Client: How does a binder grip a helical surface where charged side chains surround a few greasy ones? The target is a bacterial coiled coil domain-containing protein, possibly just one domain of it, and the binder is a nanobody, numbered sequentially.

Target: MTEKRDAYVDKFKAELDRLNAKISEMEAKARSATADAKIKYENELTQLRQKRDEAKKKLDEVRDSSGDAWQDLKGGFERSWESFSTAVGKAVERFK

Starting nanobody: QVQLVESGGGSVQAGGSLRLSCAASGYTDLIITMGWFRQAPGKEREGVAALLTRFGDTYYADSVKGRFTVSLDNAKNTVYLQMNSLKPEDTALYYCAAILAPTSEPLDPEKYSYWGQGTQVTVSA

This is the structural model for those sequences.
């Protein structure tokens, strides 16, 4: 049970790192943007960071759970992850 | 937007083989779960096979285990369903589907957010 939970958490820690790299790329583009565009980009980045932080919080709850309780917590994490990943996808299109 | 386009359907005699393809476009590197579903006339849509795209885990309905294989070509953003030893009962419209998240129920069609239009598979006795 703990081995399966730990493997699940490790997989999504790696995915979190991958999506954080996409956010870092967008942060770099925002730093080079015109003054008019910077405010819109920073508002969107703030929303992305909030969604990332919520998904990370849910993943930490899965990691910190005991016994089989992590199976009950997965649903909340999965919904938070879908919200985060969808927002990343939309933002990538806008930051091109 | 994720867009999915199935191909490879057709007619085959029982015992034959077909390979279905599902080409994904849009923000495909965010897809975590892809699945194959089918719907025969007068029946509810049912899960056939699913794959976690980055992790390699696969799932199969009991009715297709040992006969069907799901696989991924990352370079082409394409998921395949190899269907061997086909039976008339496999006749259905086959759909590809995806979600940007994991799920504990990868064969449940209600968990999927993106759908293709389907490709017809007909298996003659």

Consultant: It must cover nonpolar groups without stranding charges. Initially, the binder's CDR1 lies near target Arg18, Leu19 and Gly89, CDR2 near Lys11 and Phe12, and CDR3 near Glu78, Glu82 and Ser85. All structures and outcomes here are computed, not measured.

Client: The first step puts phenylalanine in place of Pro102 and asparagine in place of Ser113, both in CDR3.

Consultant: The pair is predicted to be strongly deleterious, with no reliable pose. Proline rested against target Phe12 and Glu78, and serine hydrogen-bonded to Glu82. Either loss could matter, so the start remains the working design.

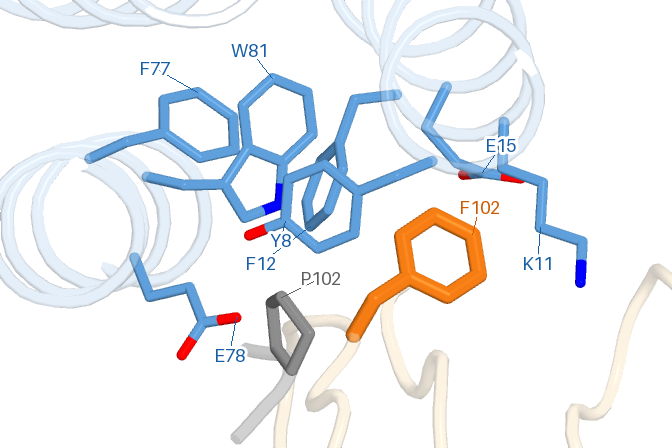
Phenylalanine in place of Pro102 near target Phe12 and Glu78, with the old side chain gray, the new orange and target residues blue. Only one of the repeated predictions is pictured each time, with dashes for its possible hydrogen bonds; the description keeps to bonds found in a majority of the models.

Client: What about tryptophan in place of Tyr27 and glycine in place of Arg54?

Consultant: Computed binding goes up, and both carry forward. Tyrosine touched target Gly89; the larger indole also covers Lys90 and hydrogen-bonds to Glu93. Glycine gives up a salt bridge to target Glu15 but removes a positive charge beside Arg18. Either replacement may contribute.

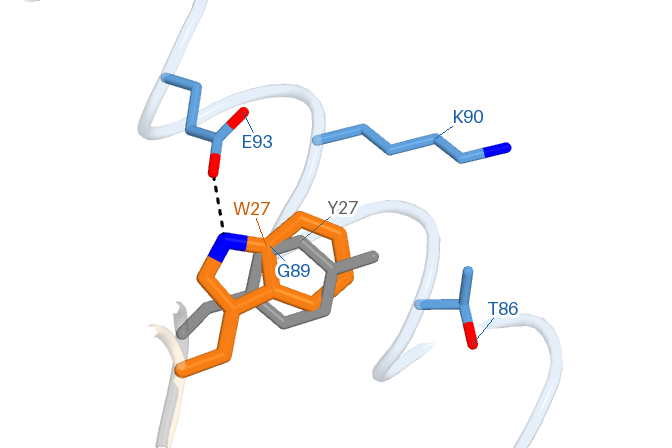
Tryptophan in place of Tyr27, with target Gly89, Lys90 and Glu93.

Client: Alanine in place of Ile32, with tryptophan in place of Ser104?

Consultant: That comes out far behind in the prediction. Tryptophan reaches target Tyr8, Trp70, Lys74 and Glu78, where serine made little contact. However, binder positions 32 and 55 both leave target Phe12, and uncovering that ring may outweigh the gains.

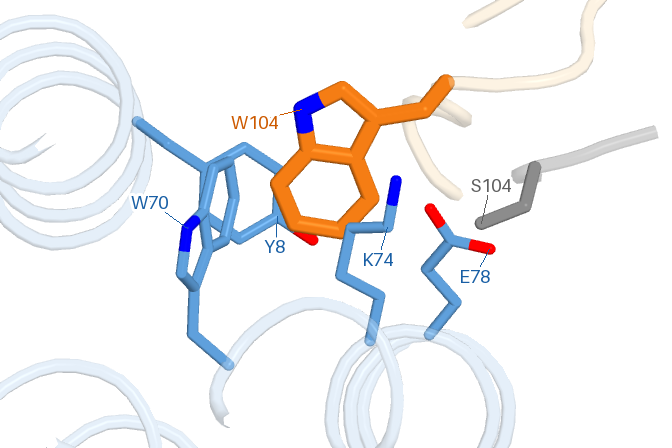
Tryptophan in place of Ser104, with target Tyr8, Trp70, Lys74 and Glu78.

Client: Isoleucine in place of Leu30, isoleucine in place of Phe55, and aspartate in place of Ser113?

Consultant: These are predicted to impair binding severely, leaving the pose uncertain. Leucine met target Leu19, and phenylalanine met Lys11 and Phe12. Aspartate might repel target Glu82, the serine's former partner, but the causes are inseparable.

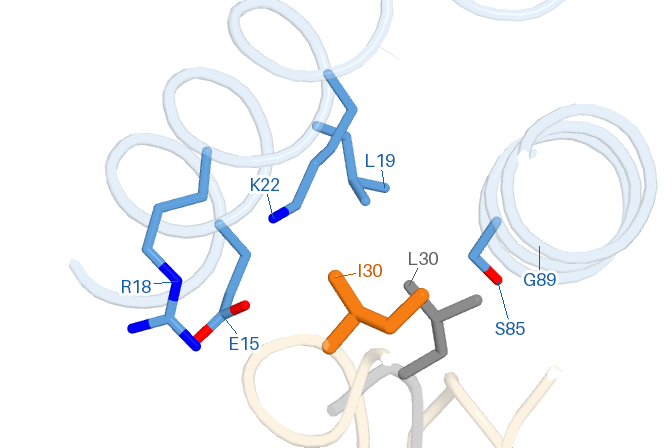
Isoleucine in place of Leu30, near target Leu19 and Lys22.

Client: Phenylalanine in place of Leu30 and isoleucine in place of Leu100?

Consultant: Computed binding drops sharply. Phenylalanine extends beyond target Leu19 to Lys22, Val88 and Gly89, and isoleucine keeps the backbone bond to Ser85 while adding one to Trp81. Yet binder Asp29 loses its salt bridge to target Arg18, and binder Phe55 leaves Phe12, suggesting a costly shift.

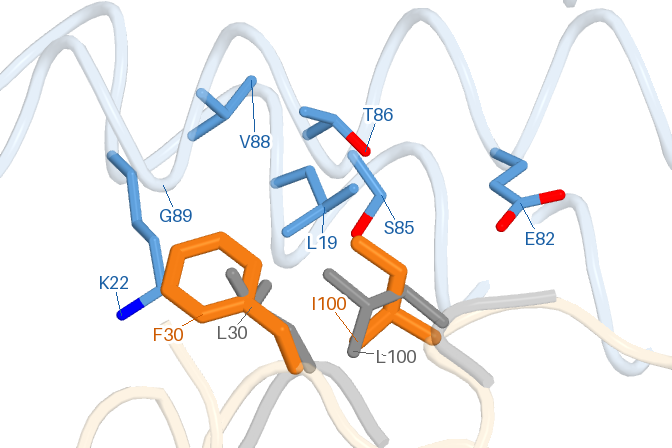
Phenylalanine in place of Leu30 and isoleucine in place of Leu100, with target Leu19, Ser85 and Val88.

Client: Serine in place of Trp27, and asparagine in place of Thr103?

Consultant: The prediction puts this far behind, without a dependable pose. Threonine only grazed target Glu78, so losing the indole's coverage of Gly89, Lys90 and Glu93 seems the likelier cause.

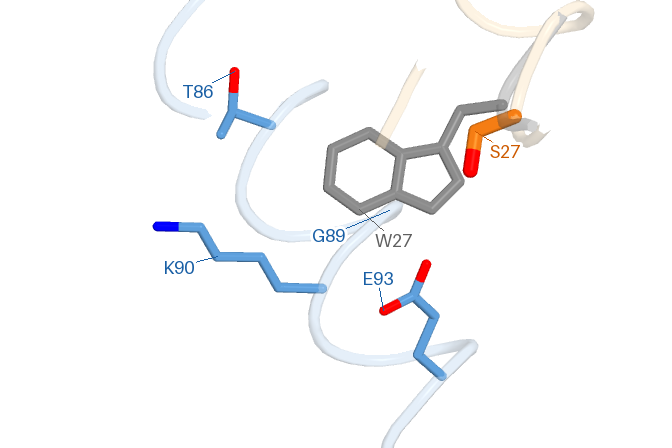
Serine in place of Trp27, overlaid on the earlier pose near target Gly89 and Glu93.

Client: Isoleucine in place of Leu100, now with glycine in place of Ser104?

Consultant: Predicted binding falls steeply, and no convincing arrangement emerges. Leucine sat against target Ser85, while serine skimmed Lys74 and Glu78. Branching beside the backbone, or glycine's flexibility, could disturb CDR3.

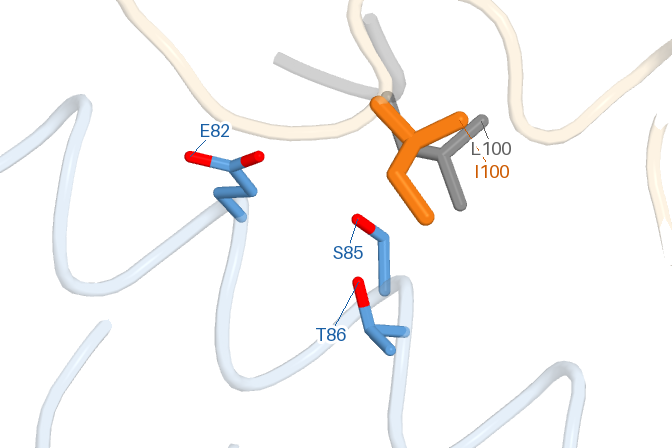
Isoleucine in place of Leu100, overlaid on the earlier pose near target Ser85.

Client: Tyrosine in place of Trp27, and serine in place of Ile99?

Consultant: This is predicted to be highly deleterious, with no trustworthy placement. Both side chains shrink, possibly weakening the hold on target Glu93 and Glu82, respectively.

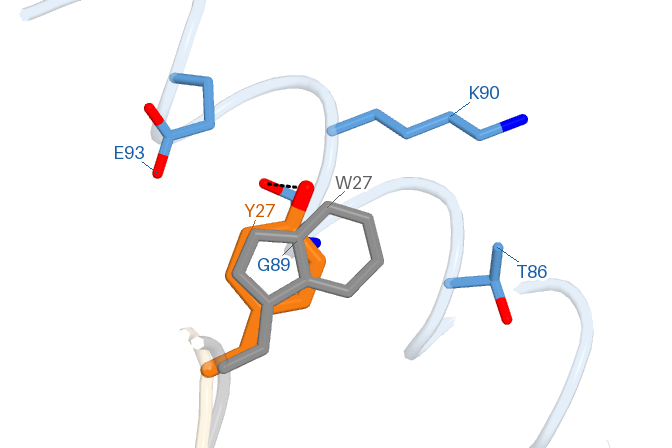
Tyrosine in place of Trp27, near target Gly89, Lys90 and Glu93.

Client: And tyrosine in place of Trp27 with arginine in place of Ile99?

Consultant: Computed binding again goes far down. Arginine forms a salt bridge with target Glu82, and tyrosine hydrogen-bonds to the Gly89 backbone, but the Lys90 contact and Glu93 hydrogen bond disappear. Tyrosine is the shared suspect, though not isolated.

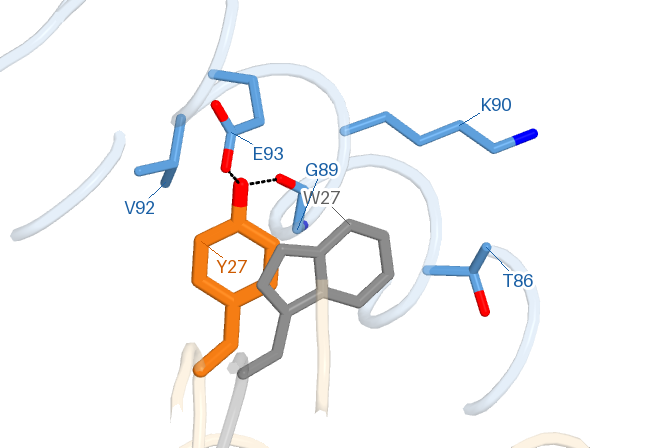
Tyrosine in place of Trp27, with target Gly89, Val92 and Glu93.

Client: Asparagine in place of Asp29, valine in place of Ile32, and threonine in place of Ser104?

Consultant: Together they are predicted to impair binding greatly, and the pose is unresolved. Neutral asparagine cannot reproduce the salt bridges to target Arg18 and Lys22, and valine has less reach toward Phe12. Threonine's part is unclear.

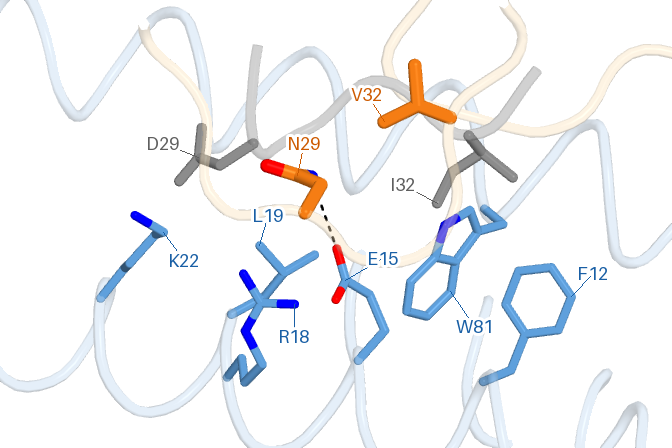
Asparagine in place of Asp29 and valine in place of Ile32, near target Phe12, Arg18 and Lys22.

Client: Threonine in place of Leu30, with tryptophan in place of Phe55?

Consultant: They come out far behind in the prediction, with no credible pose. Threonine offers target Leu19 less nonpolar surface, and tryptophan may crowd Lys11 and Phe12.

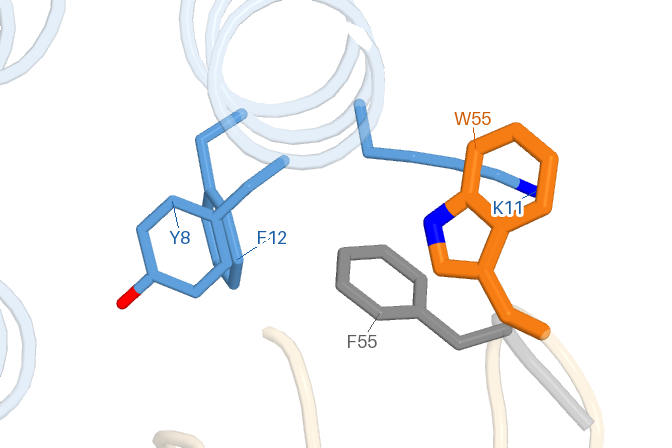
Tryptophan in place of Phe55, overlaid on the earlier pose near target Lys11 and Phe12.

Client: Tyrosine in place of Ile32, and glutamate in place of Asp57?

Consultant: This is predicted to be beneficial and becomes the working design. Isoleucine touched target Phe12; tyrosine also meets Trp81 and hydrogen-bonds to Glu15 and Arg18. A ring with a polar tip suits such mixed surroundings and probably explains the gain, since neither acid at binder position 57 makes steady contact.

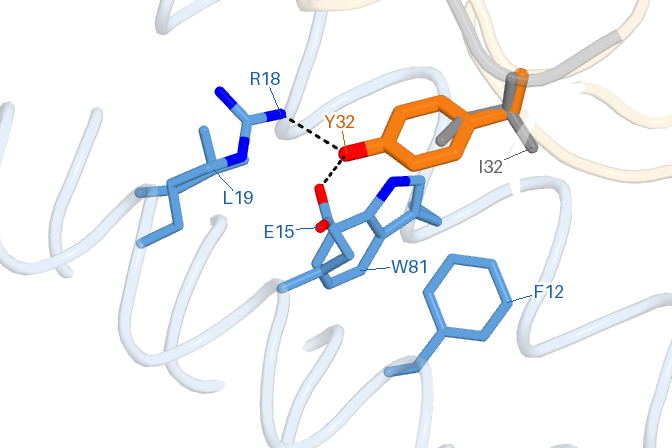
Tyrosine in place of Ile32, with target Phe12, Glu15, Arg18 and Trp81.

Client: Glutamine in place of Trp27, and tyrosine in place of Asp29?

Consultant: Computed binding goes down. Glutamine holds target Gly89 but loses Thr86, Lys90 and Glu93. Tyrosine keeps the backbone bond to target Arg18 and leans on Leu19 and Lys22, but forfeits the salt bridges. Both losses plausibly count.

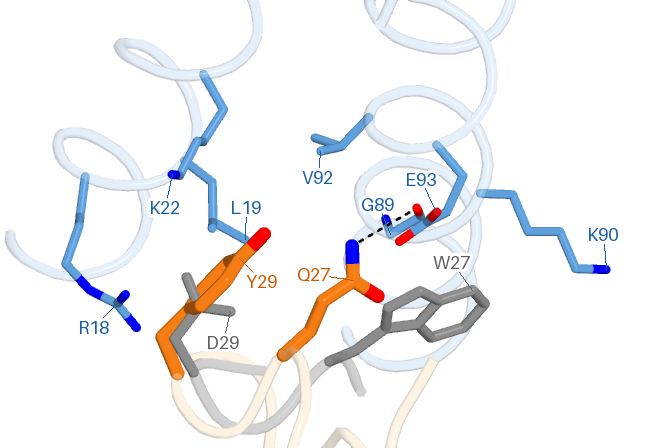
Glutamine in place of Trp27 and tyrosine in place of Asp29, with target Arg18, Lys22 and Gly89.

Client: Leucine in place of Phe55, lysine in place of Ile99, and glutamate in place of Asp108?

Consultant: The trio is predicted to improve binding and is kept. Lysine forms a salt bridge with target Glu82, which isoleucine by now only brushed, although binder Ser113 loses its bond there. Leucine retains target Tyr8 and Lys11 but releases Phe12; binder position 108 makes no steady contact. Charge pairing may help, though arginine's bridge accompanied a loss when binder Trp27 was also replaced.

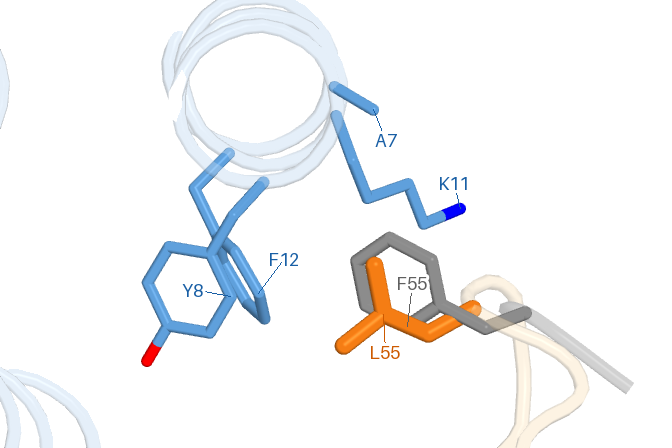
Leucine in place of Phe55, with target Tyr8, Lys11 and Phe12.

Client: Leucine in place of Tyr32, and glutamate in place of Leu55?

Consultant: That comes out behind in the prediction. Leucine keeps target Phe12 but loses Trp81 and the hydrogen bonds to Glu15 and Arg18. Glutamate leaves target Tyr8 and scarcely reaches Lys11, so opposite charge apparently does not substitute for nonpolar contact here.

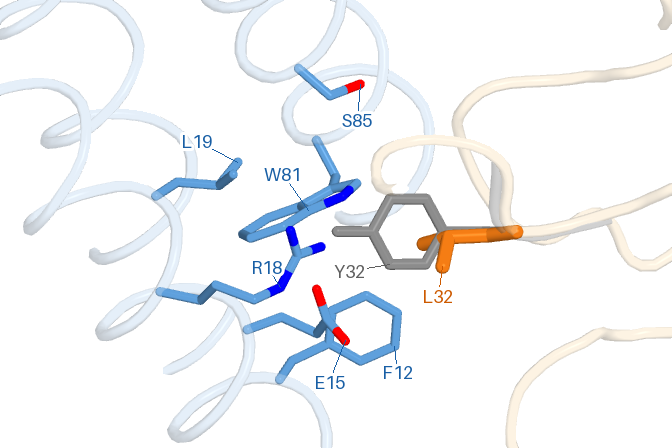
Leucine in place of Tyr32, with target Phe12, Glu15, Arg18 and Trp81.

Client: Asparagine in place of Leu100, leucine in place of Pro102, and glutamine in place of Thr103?

Consultant: Computed binding plunges, and the pose is unreliable. The old residues lay along target Thr86, Phe12 and Glu78. Removing proline's rigidity and leucine's nonpolar bulk may unsettle the loop.

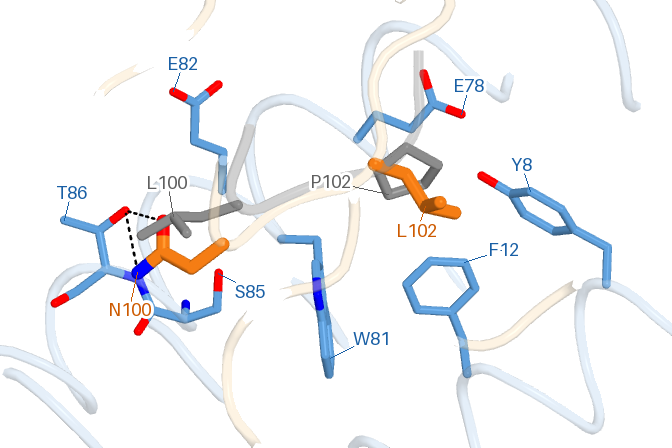
Asparagine in place of Leu100 and leucine in place of Pro102, near target Phe12, Glu78 and Thr86.

Client: Leucine in place of Trp27, and lysine in place of Ala101?

Consultant: A large predicted loss follows, with no settled pose. Leucine cannot donate the indole's hydrogen bond to target Glu93, and lysine, despite its charge, may not fit where alanine meets Glu82.

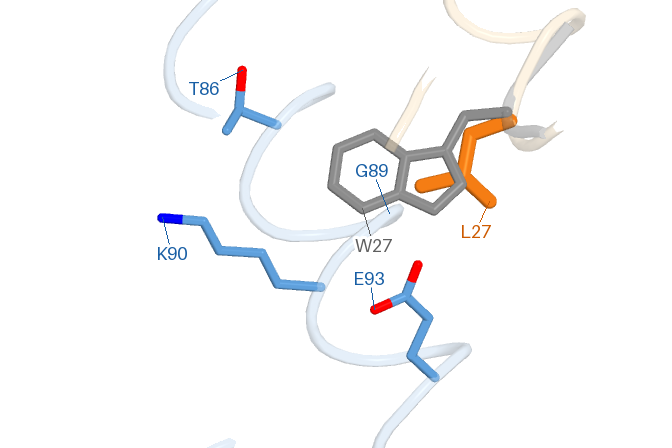
Leucine in place of Trp27, overlaid on the earlier pose near target Gly89 and Glu93.

Client: Which design is best overall?

Consultant: The one carrying Trp27, Tyr32, Gly54, Leu55, Glu57, Lys99 and Glu108. It comes out far ahead of the start in the prediction, with a confidently modelled interface.

Final nanobody: QVQLVESGGGSVQAGGSLRLSCAASGWTDLIYTMGWFRQAPGKEREGVAALLTGLGETYYADSVKGRFTVSLDNAKNTVYLQMNSLKPEDTALYYCAAKLAPTSEPLEPEKYSYWGQGTQVTVSA

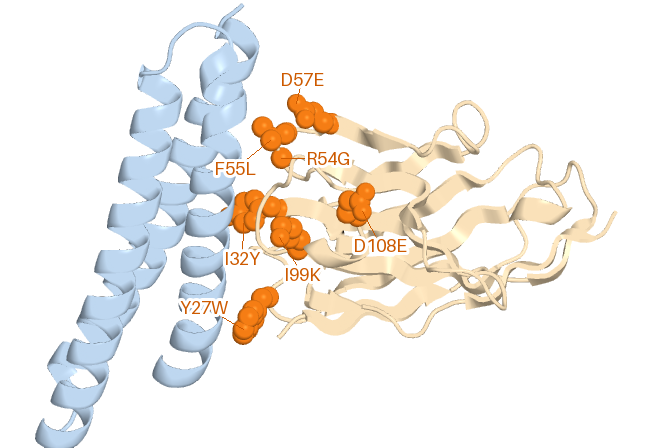
The final complex, target pale blue and binder pale orange, with side chains that differ from the start as orange spheres.

Client: So what does this target want?

Consultant: In CDR1, the predictions favor tryptophan at 27 over target Gly89, Lys90 and Glu93, an acid at 29 for Arg18 and Lys22, leucine at 30 against Leu19, and tyrosine at 32 linking Phe12 and Trp81 with Glu15 and Arg18. In CDR2, they favor a moderately sized nonpolar residue at 55 beside target Tyr8 and Lys11. In CDR3, they favor lysine at 99 for target Glu82, followed by Leu100, whose backbone bonds to target Ser85, compact Ala101, and Pro102 against target Phe12.

They disfavor shrinking binder position 27, neutralizing 29, remodelling 100 through 102, and adding bulk at the expense of existing contacts. Because the replacements came in groups, each individual preference remains an inference.